# Binder design against a DUF4760 protein

The target, a DUF4760 domain-containing protein from unclassified Leptolyngbyaceae: MTLQDLANTSQIAQAVLVVVSLGFIWYQLREGVRLAKSENARSLAEQAGAFNSLLIQNADLAELWYSYGRKLEQDGEIARLRYREMLVQWLIFHEYIYYQWKQKLLDDEIYRSWLADLEDVVQKHNLEVFSSGIQNVFCGDFGRHLSQLRAKVRRNAA

The starting minibinder, 66 residues long: SYTYDRLVEIIESGSDDVADRVKSIAESLDDDQLRELYDTAKADGDSPAAHAIARAAKIELLKRRQ

Computed backbone of the complex, before any changes:
Amino acid sequence: MTLQDLANTSQIAQAVLVVVSLGFIWYQLREGVRLAKSENARSLAEQAGAFNSLLIQNADLAELWYSYGRKLEQDGEIARLRYREMLVQWLIFHEYIYYQWKQKLLDDEIYRSWLADLEDVVQKHNLEVFSSGIQNVFCGDFGRHLSQLRAKVRRNAA
Amino acid sequence: SYTYDRLVEIIESGSDDVADRVKSIAESLDDDQLRELYDTAKADGDSPAAHAIARAAKIELLKRRQ
């Protein structure tokens, strides 16, 4: 075996090891992203499930929510406060979804399903409960997103 | 559907564990059963029980897709 044969074999082995190592690094990164998306889906299911459980366990809150804020003047000030806080909490959940999707941590299919729920909220619920305007509660990109959805829903209803 | 009617009875029972039972039942169903449950709940209308069942089915289906 010549010195050159040993050097050439070593260079080939080094090149193979580099390629294998890059493949493993890429695989590890893809698995890390996949795991992060799976945990995000679990977190979203837990948050939405907790809201659903709140409504299941509390018939008076369920009535407030599924009346879409259409009876608040009849229900009194405490009921108005409870409805507003439920709506804020659910919109904060949607703000979180919006941010996760923009960060590419949520698949488009899953996002579109939750977007349909947000459009339903905008269509049916009483957003006038925010006396200073919804933009003052949700500033920035999500606030503009909500405003665009409200305009879209109103055009489709016309 | 038997599963939908069972879940309505559970929800209307008002027991302390009803939310956990609804979640457990939804977790036990396969995807076809969940879709049927969702469609049944949406067709039944605007009751709080129908909404809760529809949401539970949707949550589970979306969780499984990721």

The target's site is mostly helical, with nonpolar residues such as Ala45, Ile56, Tyr66 and Trp114 among polar ones. The binder's fourth helix lies along it, while its second helix meets target Ile56 and Gln57. All structures and binding effects here come from computational prediction, not measurement. Mutated residues are always the binder's, and their contact partners the target's.

1. What does lysine do in place of Leu62, which rests against target Ile110, Ser113 and Trp114 from the fourth helix? It is predicted to weaken binding, so the starting design stays. The lysine cannot be placed reliably, but a charge probably suits this largely nonpolar patch poorly.

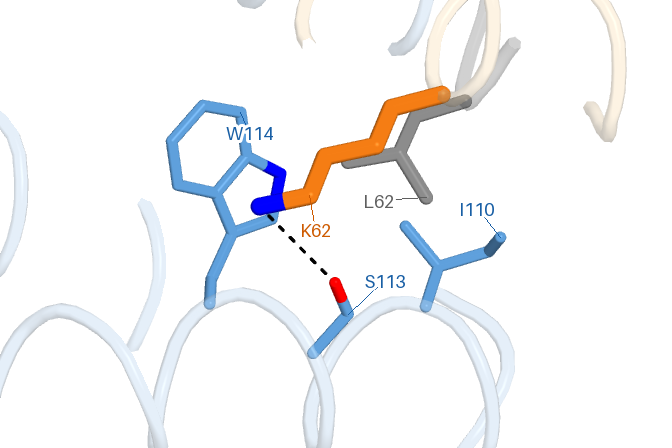
Lysine (orange) in place of Leu62 (gray), with target Ile110, Ser113 and Trp114 (blue). Throughout, dashed lines are the polar contacts of just the one model drawn; only those that persist from model to model count as bonds in the text.

2. How about leucine in place of Ala52, a fourth-helix residue that touches target Ile56 and has a backbone hydrogen bond to target Asn52? This is expected to enhance affinity greatly and becomes the running best. Leucine also reaches target Leu55 and Tyr66, likely burying more nonpolar surface. Binder Arg55 trades its hydrogen bonds for packing against Trp90 and a salt bridge to Asp117.

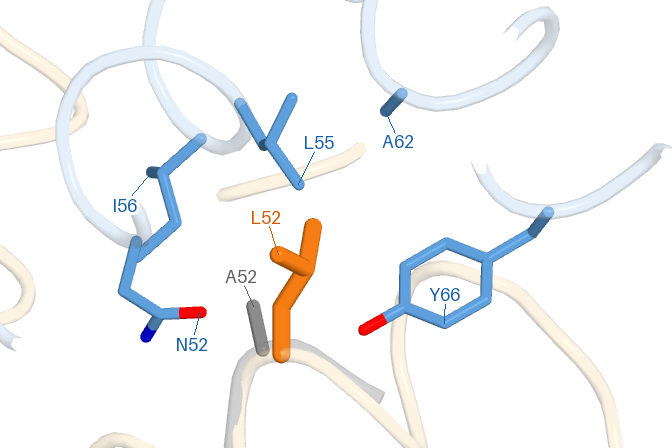
Leucine in place of Ala52, with target Leu55, Ile56 and Tyr66.

3. What follows from arginine in place of neighboring His51, which lies against target Tyr66? The mutant is computed to be strongly unfavorable and is dropped. Arginine adds a hydrogen bond to Tyr68 but approaches Lys124, so charge repulsion may be responsible.

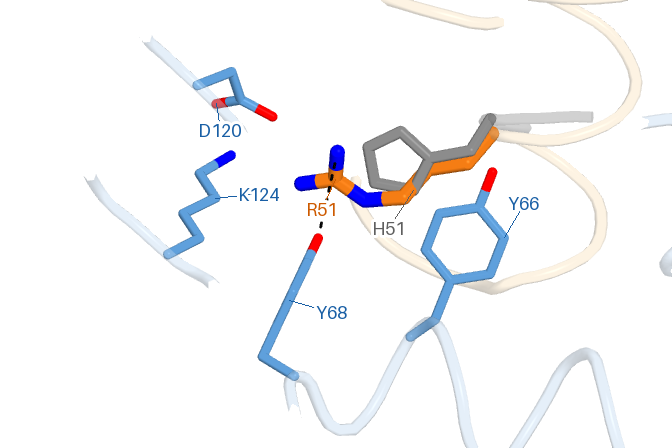
Arginine in place of His51, with target Tyr66, Tyr68 and Lys124.

4. What of glutamate in place of Val22, beside target Ile56, and glutamine in place of Arg55, which contacts Asn52, Trp90 and Asp117? The pair is predicted to be deleterious and is discarded. Glutamine keeps only Asn52, while glutamate sets a charge against nonpolar Ile56. Either change could be costly.

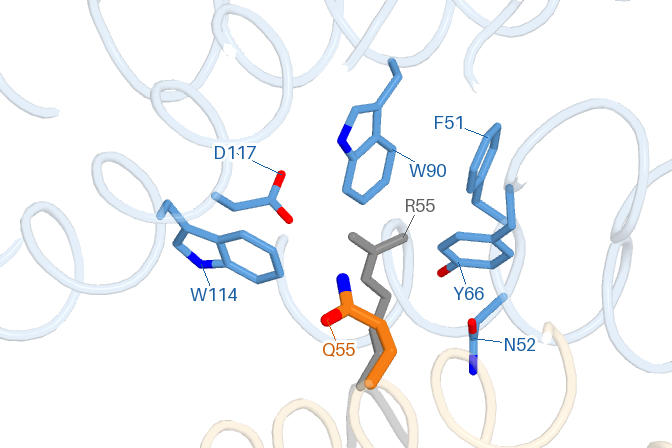
Glutamine in place of Arg55, with target Asn52, Trp90 and Asp117.

5. How do serine in place of loop residue Asp16, backbone-bonded to target Gln57, and tryptophan in place of Lys63, touching Ala45, fare? They are expected to reduce affinity and are not kept. Serine retains the bond and tryptophan adds Arg42 and Glu46, so the contacts leave the result unexplained.

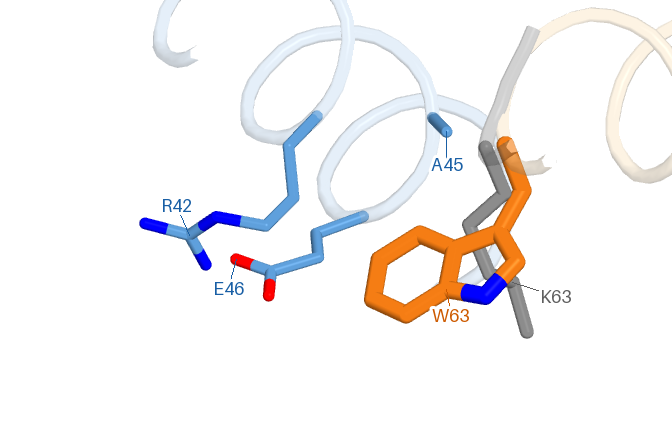
Tryptophan in place of Lys63, with target Arg42, Ala45 and Glu46.

6. What happens with valine in place of Leu52, which nestles among target Leu55, Ile56 and Tyr66? It is predicted to weaken binding sharply, and leucine stays. Valine loses Tyr66, suggesting that it is too short to span this patch.

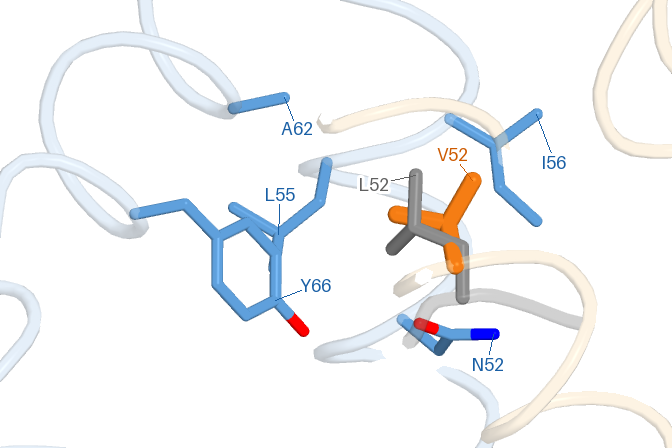
Valine in place of Leu52, with target Leu55, Ile56 and Tyr66.

7. What about arginine in place of Asp17, which grazes target Gln57, and glutamate in place of Pro48, against Tyr66? The mutant is predicted to be neutral and is set aside. Arginine remains peripheral. Glutamate adds Ala62 and Glu63, where like charges may offset the extra packing.

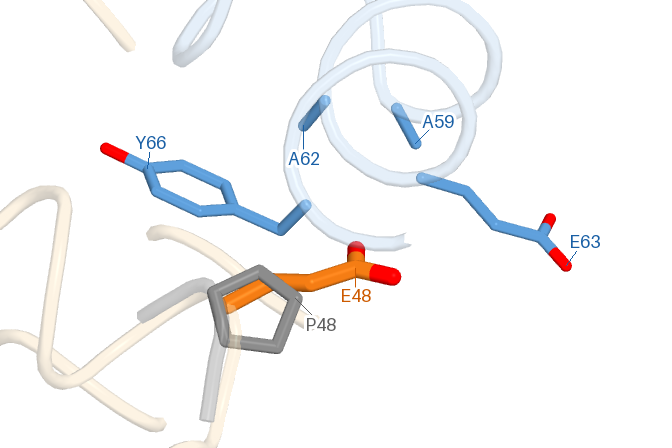
Glutamate in place of Pro48, with target Ala62, Glu63 and Tyr66.

8. In the second helix, what comes of alanine in place of Val18, touching target Ile56 and Gln57, and threonine in place of Ala26, which has no consistent partner? The pair is computed to be favorable and becomes the running best. Ala18 gives up packing and makes a backbone hydrogen bond to Gln57, while Thr26 finds no partner. That bond also appears in mutant 7, so the contacts offer no clear explanation.

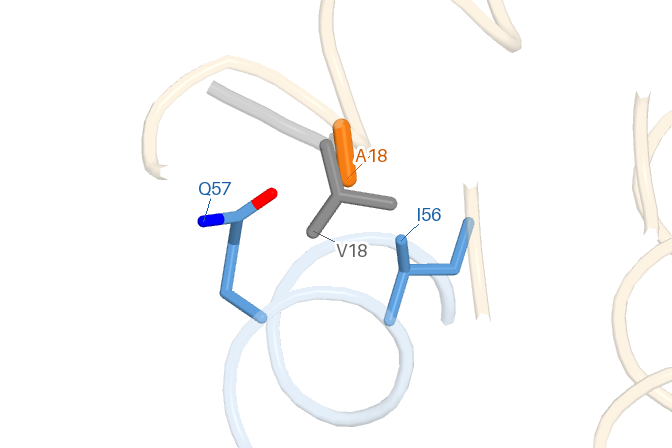
Alanine in place of Val18, with target Ile56 and Gln57.

9. What results from threonine in place of Ala18 (bonded to target Gln57), serine in place of Ala56 (grazing Asn52), methionine in place of Lys58 (bonded to Ser113, against Trp114) and valine in place of Ile59 (against Ala45 and Ala48)? The set is expected to reduce affinity greatly and is dropped. Thr18 keeps its bond, Ser56 bonds to Asn52 and Val59 adds Gly49, but Met58 loses Ser113. Serine and valine may also destabilize the fourth helix, though no cause is isolated.

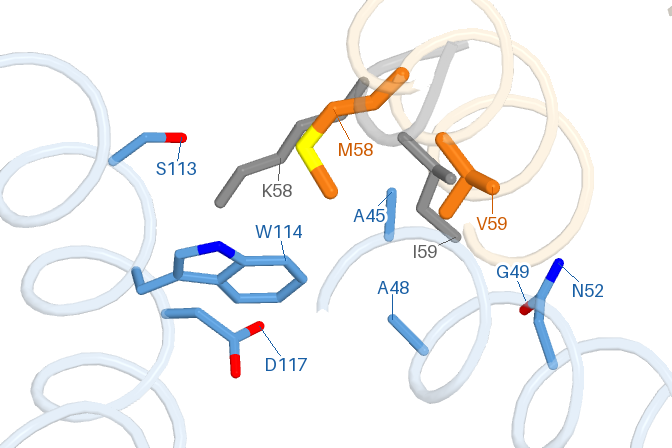
Valine in place of Ile59 and methionine in place of Lys58, with target Ala45, Ser113 and Trp114.

10. How does the fourth helix take valine in place of Pro48 (against target Ala62 and Tyr66), proline in place of Leu52 (Leu55, Ile56, Tyr66), glycine in place of Arg55 (Asn52, Trp90, Asp117) and threonine in place of Leu62 (Trp114)? The mutant is predicted to be deleterious and is discarded. Thr62 hydrogen-bonds to Trp114, but these positions lose their Tyr66 packing and the Asp117 salt bridge. Proline and glycine probably also disrupt the helix.

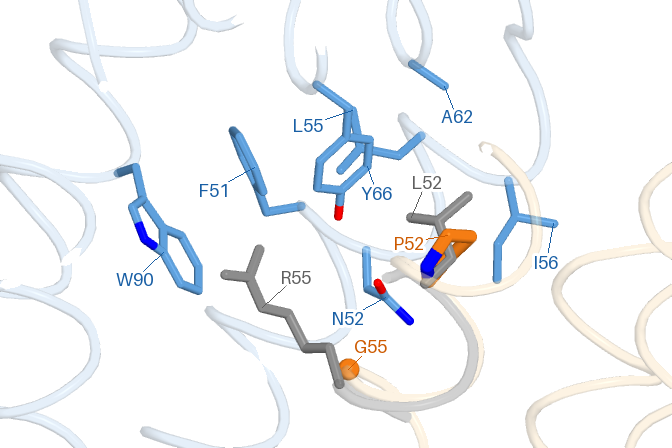
Proline in place of Leu52 and glycine in place of Arg55, with target Ile56, Tyr66 and Trp90.

11. Toward the binder's end, what of glutamine in place of Lys58 (contacting target Ser113 and Trp114), alanine in place of Lys63 (Ala45), alanine in place of Arg65 (salt-bridged to Glu109) and asparagine in place of Gln66 (Ala41)? Together they are predicted to strengthen binding and become the running best. Gln58 keeps the Ser113 hydrogen bonds, while the other three only brush the target. Binder Arg35 takes over Glu109 and Ile59 adds Gly49 and Asn52, so shorter side chains may let the helix settle closer.

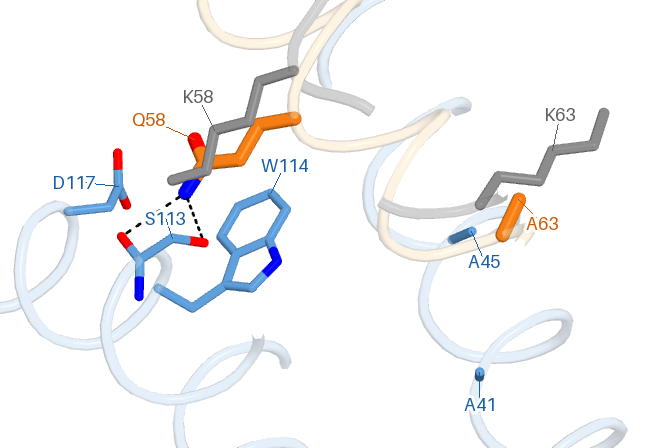
Glutamine in place of Lys58 and alanine in place of Lys63, with target Ala45, Ser113 and Trp114.

12. What is the effect of isoleucine in place of Leu52 (against target Leu55, Ile56 and Tyr66) and methionine in place of Gln58 (bonded to Ser113)? Computed binding hardly changes, and the running best stays. Methionine swaps hydrogen bonding for packing. Isoleucine loses Leu55 but, unlike valine, reaches Tyr66, which may matter more.

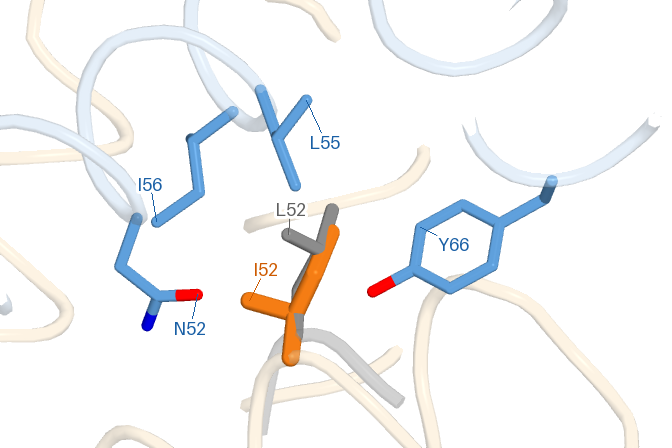
Isoleucine in place of Leu52, with target Leu55, Ile56 and Tyr66.

13. What happens with isoleucine in place of Ala19 (against target Ser53, Ile56 and Gln57), serine in place of Asp46 (salt-bridged to Lys124), leucine in place of Gln58 (Ser113, Trp114) and tryptophan in place of Leu62 (Leu44, Ala45, Phe93, Ile97, Trp114)? The combination is computed to be unfavorable and is dropped. Trp62 bonds to Gln100 but loses Phe93, and the salt bridge and several hydrogen bonds disappear. Added bulk at 19 or 62 may disturb the fit.

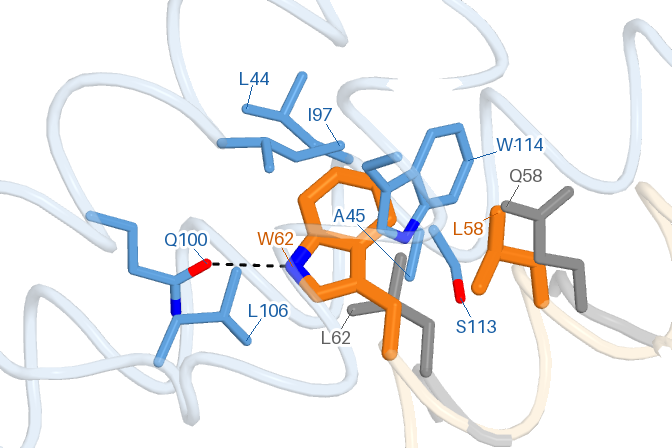
Tryptophan in place of Leu62 and leucine in place of Gln58, with target Ile97, Gln100 and Trp114.

14. In the loops, how about asparagine in place of both Asp16, backbone-bonded to target Gln57, and Ala65, which skims Ser38, Ala41 and Ile110? This is predicted to be neutral and is not kept. Asn16 retains its bond, while Asn65 gains packing and bonds to the backbone of Leu105 and Asp107. These may merely replace bonds to water.

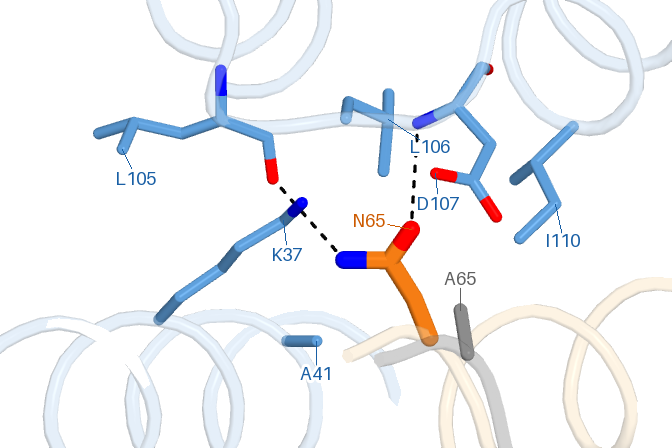
Asparagine in place of Ala65, with target Leu105, Asp107 and Ile110.

15. What follows from threonine in place of Asp46, paired with target Lys124, and arginine in place of Asn66, which brushes Lys37, Ser38 and Asp107? Affinity is expected to stay about level, and neither is adopted. The salt bridge goes and Arg66 only grazes Lys37, suggesting that these loop contacts contribute little.

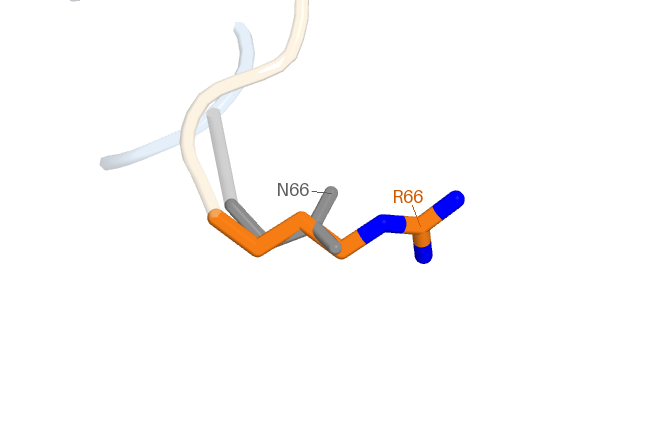
Arginine in place of Asn66, with no target residue near enough to show.

16. What does tryptophan do in place of Gln58, which bonds to target Ser113 and leans on Trp114? It is predicted to be neutral, so glutamine stays. The ring lies against Ser113, Trp114 and Asp117, perhaps compensating for the lost hydrogen bonds.

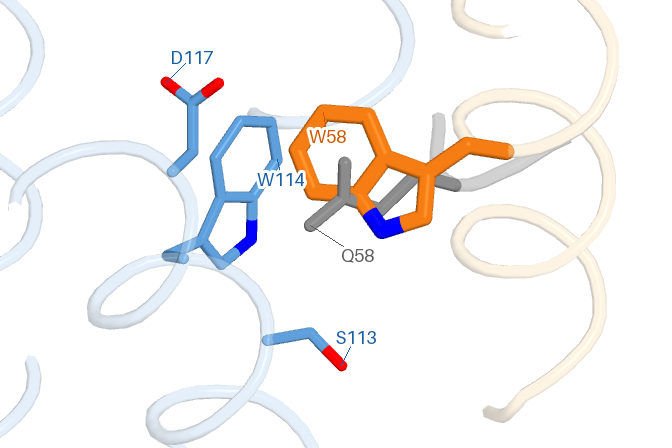
Tryptophan in place of Gln58, with target Ser113, Trp114 and Asp117.

17. What comes of leucine in place of Ala19 (against target Ser53, Ile56 and Gln57), glutamate in place of Asp46 (Lys124), tyrosine in place of Leu52 (Leu55, Ile56, Tyr66) and alanine in place of Asn66 (near Ser38)? The mutant is predicted to weaken binding greatly and is discarded. Glu46 adds a bond to Tyr68, but Tyr52 loses Leu55 and Tyr66, and backbone bonds to Gln57 vanish. The larger residues at 19 and 52 may crowd the interface.

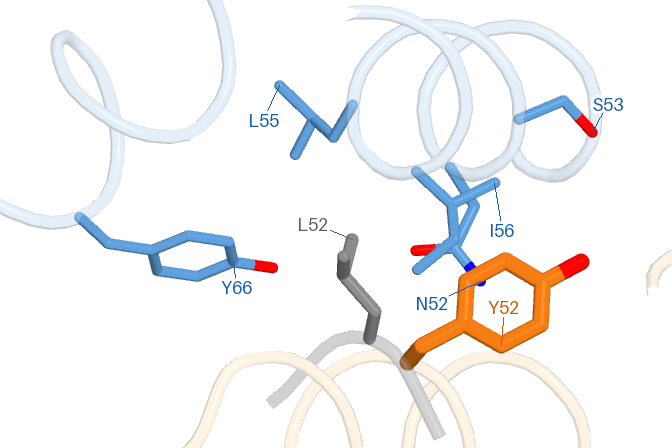
Tyrosine in place of Leu52, with target Leu55, Ile56 and Tyr66.

The best design overall is mutant 11, which carries Ala18, Thr26, Leu52, Gln58, Ala63, Ala65 and Asn66. Its interface is confidently modelled, and it is predicted to bind far better than the start.

Its sequence: SYTYDRLVEIIESGSDDAADRVKSITESLDDDQLRELYDTAKADGDSPAAHLIARAAQIELLARAN

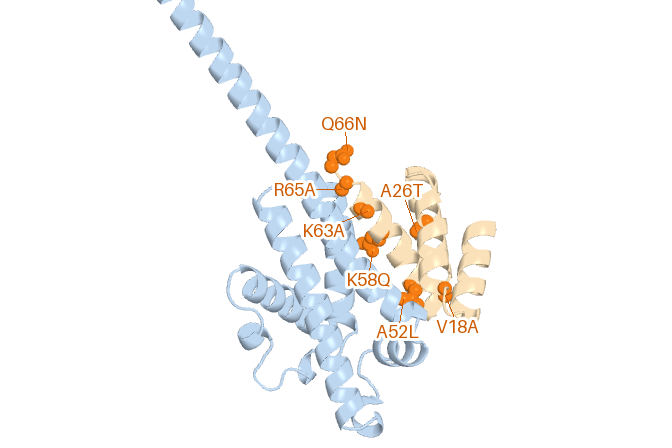
The final complex, with the target pale blue, the binder pale orange and mutated side chains as orange spheres.

The predictions favor a binder anchored by its fourth helix. Position 52 gives the clearest evidence, preferring leucine or isoleucine that spans target Ile56 and Tyr66. Leu62 suits the nonpolar patch around target Phe93, Ile97 and Trp114. Ile59 covers target Ala45 and Ala48, Arg55 pairs with target Asp117, and small residues at 18 and 19 accompany backbone bonds to target Gln57, though none of these four is tested alone. Position 58 accepts either hydrogen bonding or packing, and loop positions 46, 65 and 66 appear tolerant.

The predictions disfavor lysine at 62, arginine at 51 near target Lys124, and short side chains at 52. Combined mutants also caution against bulk at 19, aromatic rings at 52 or 62, and proline or glycine in the middle of the fourth helix.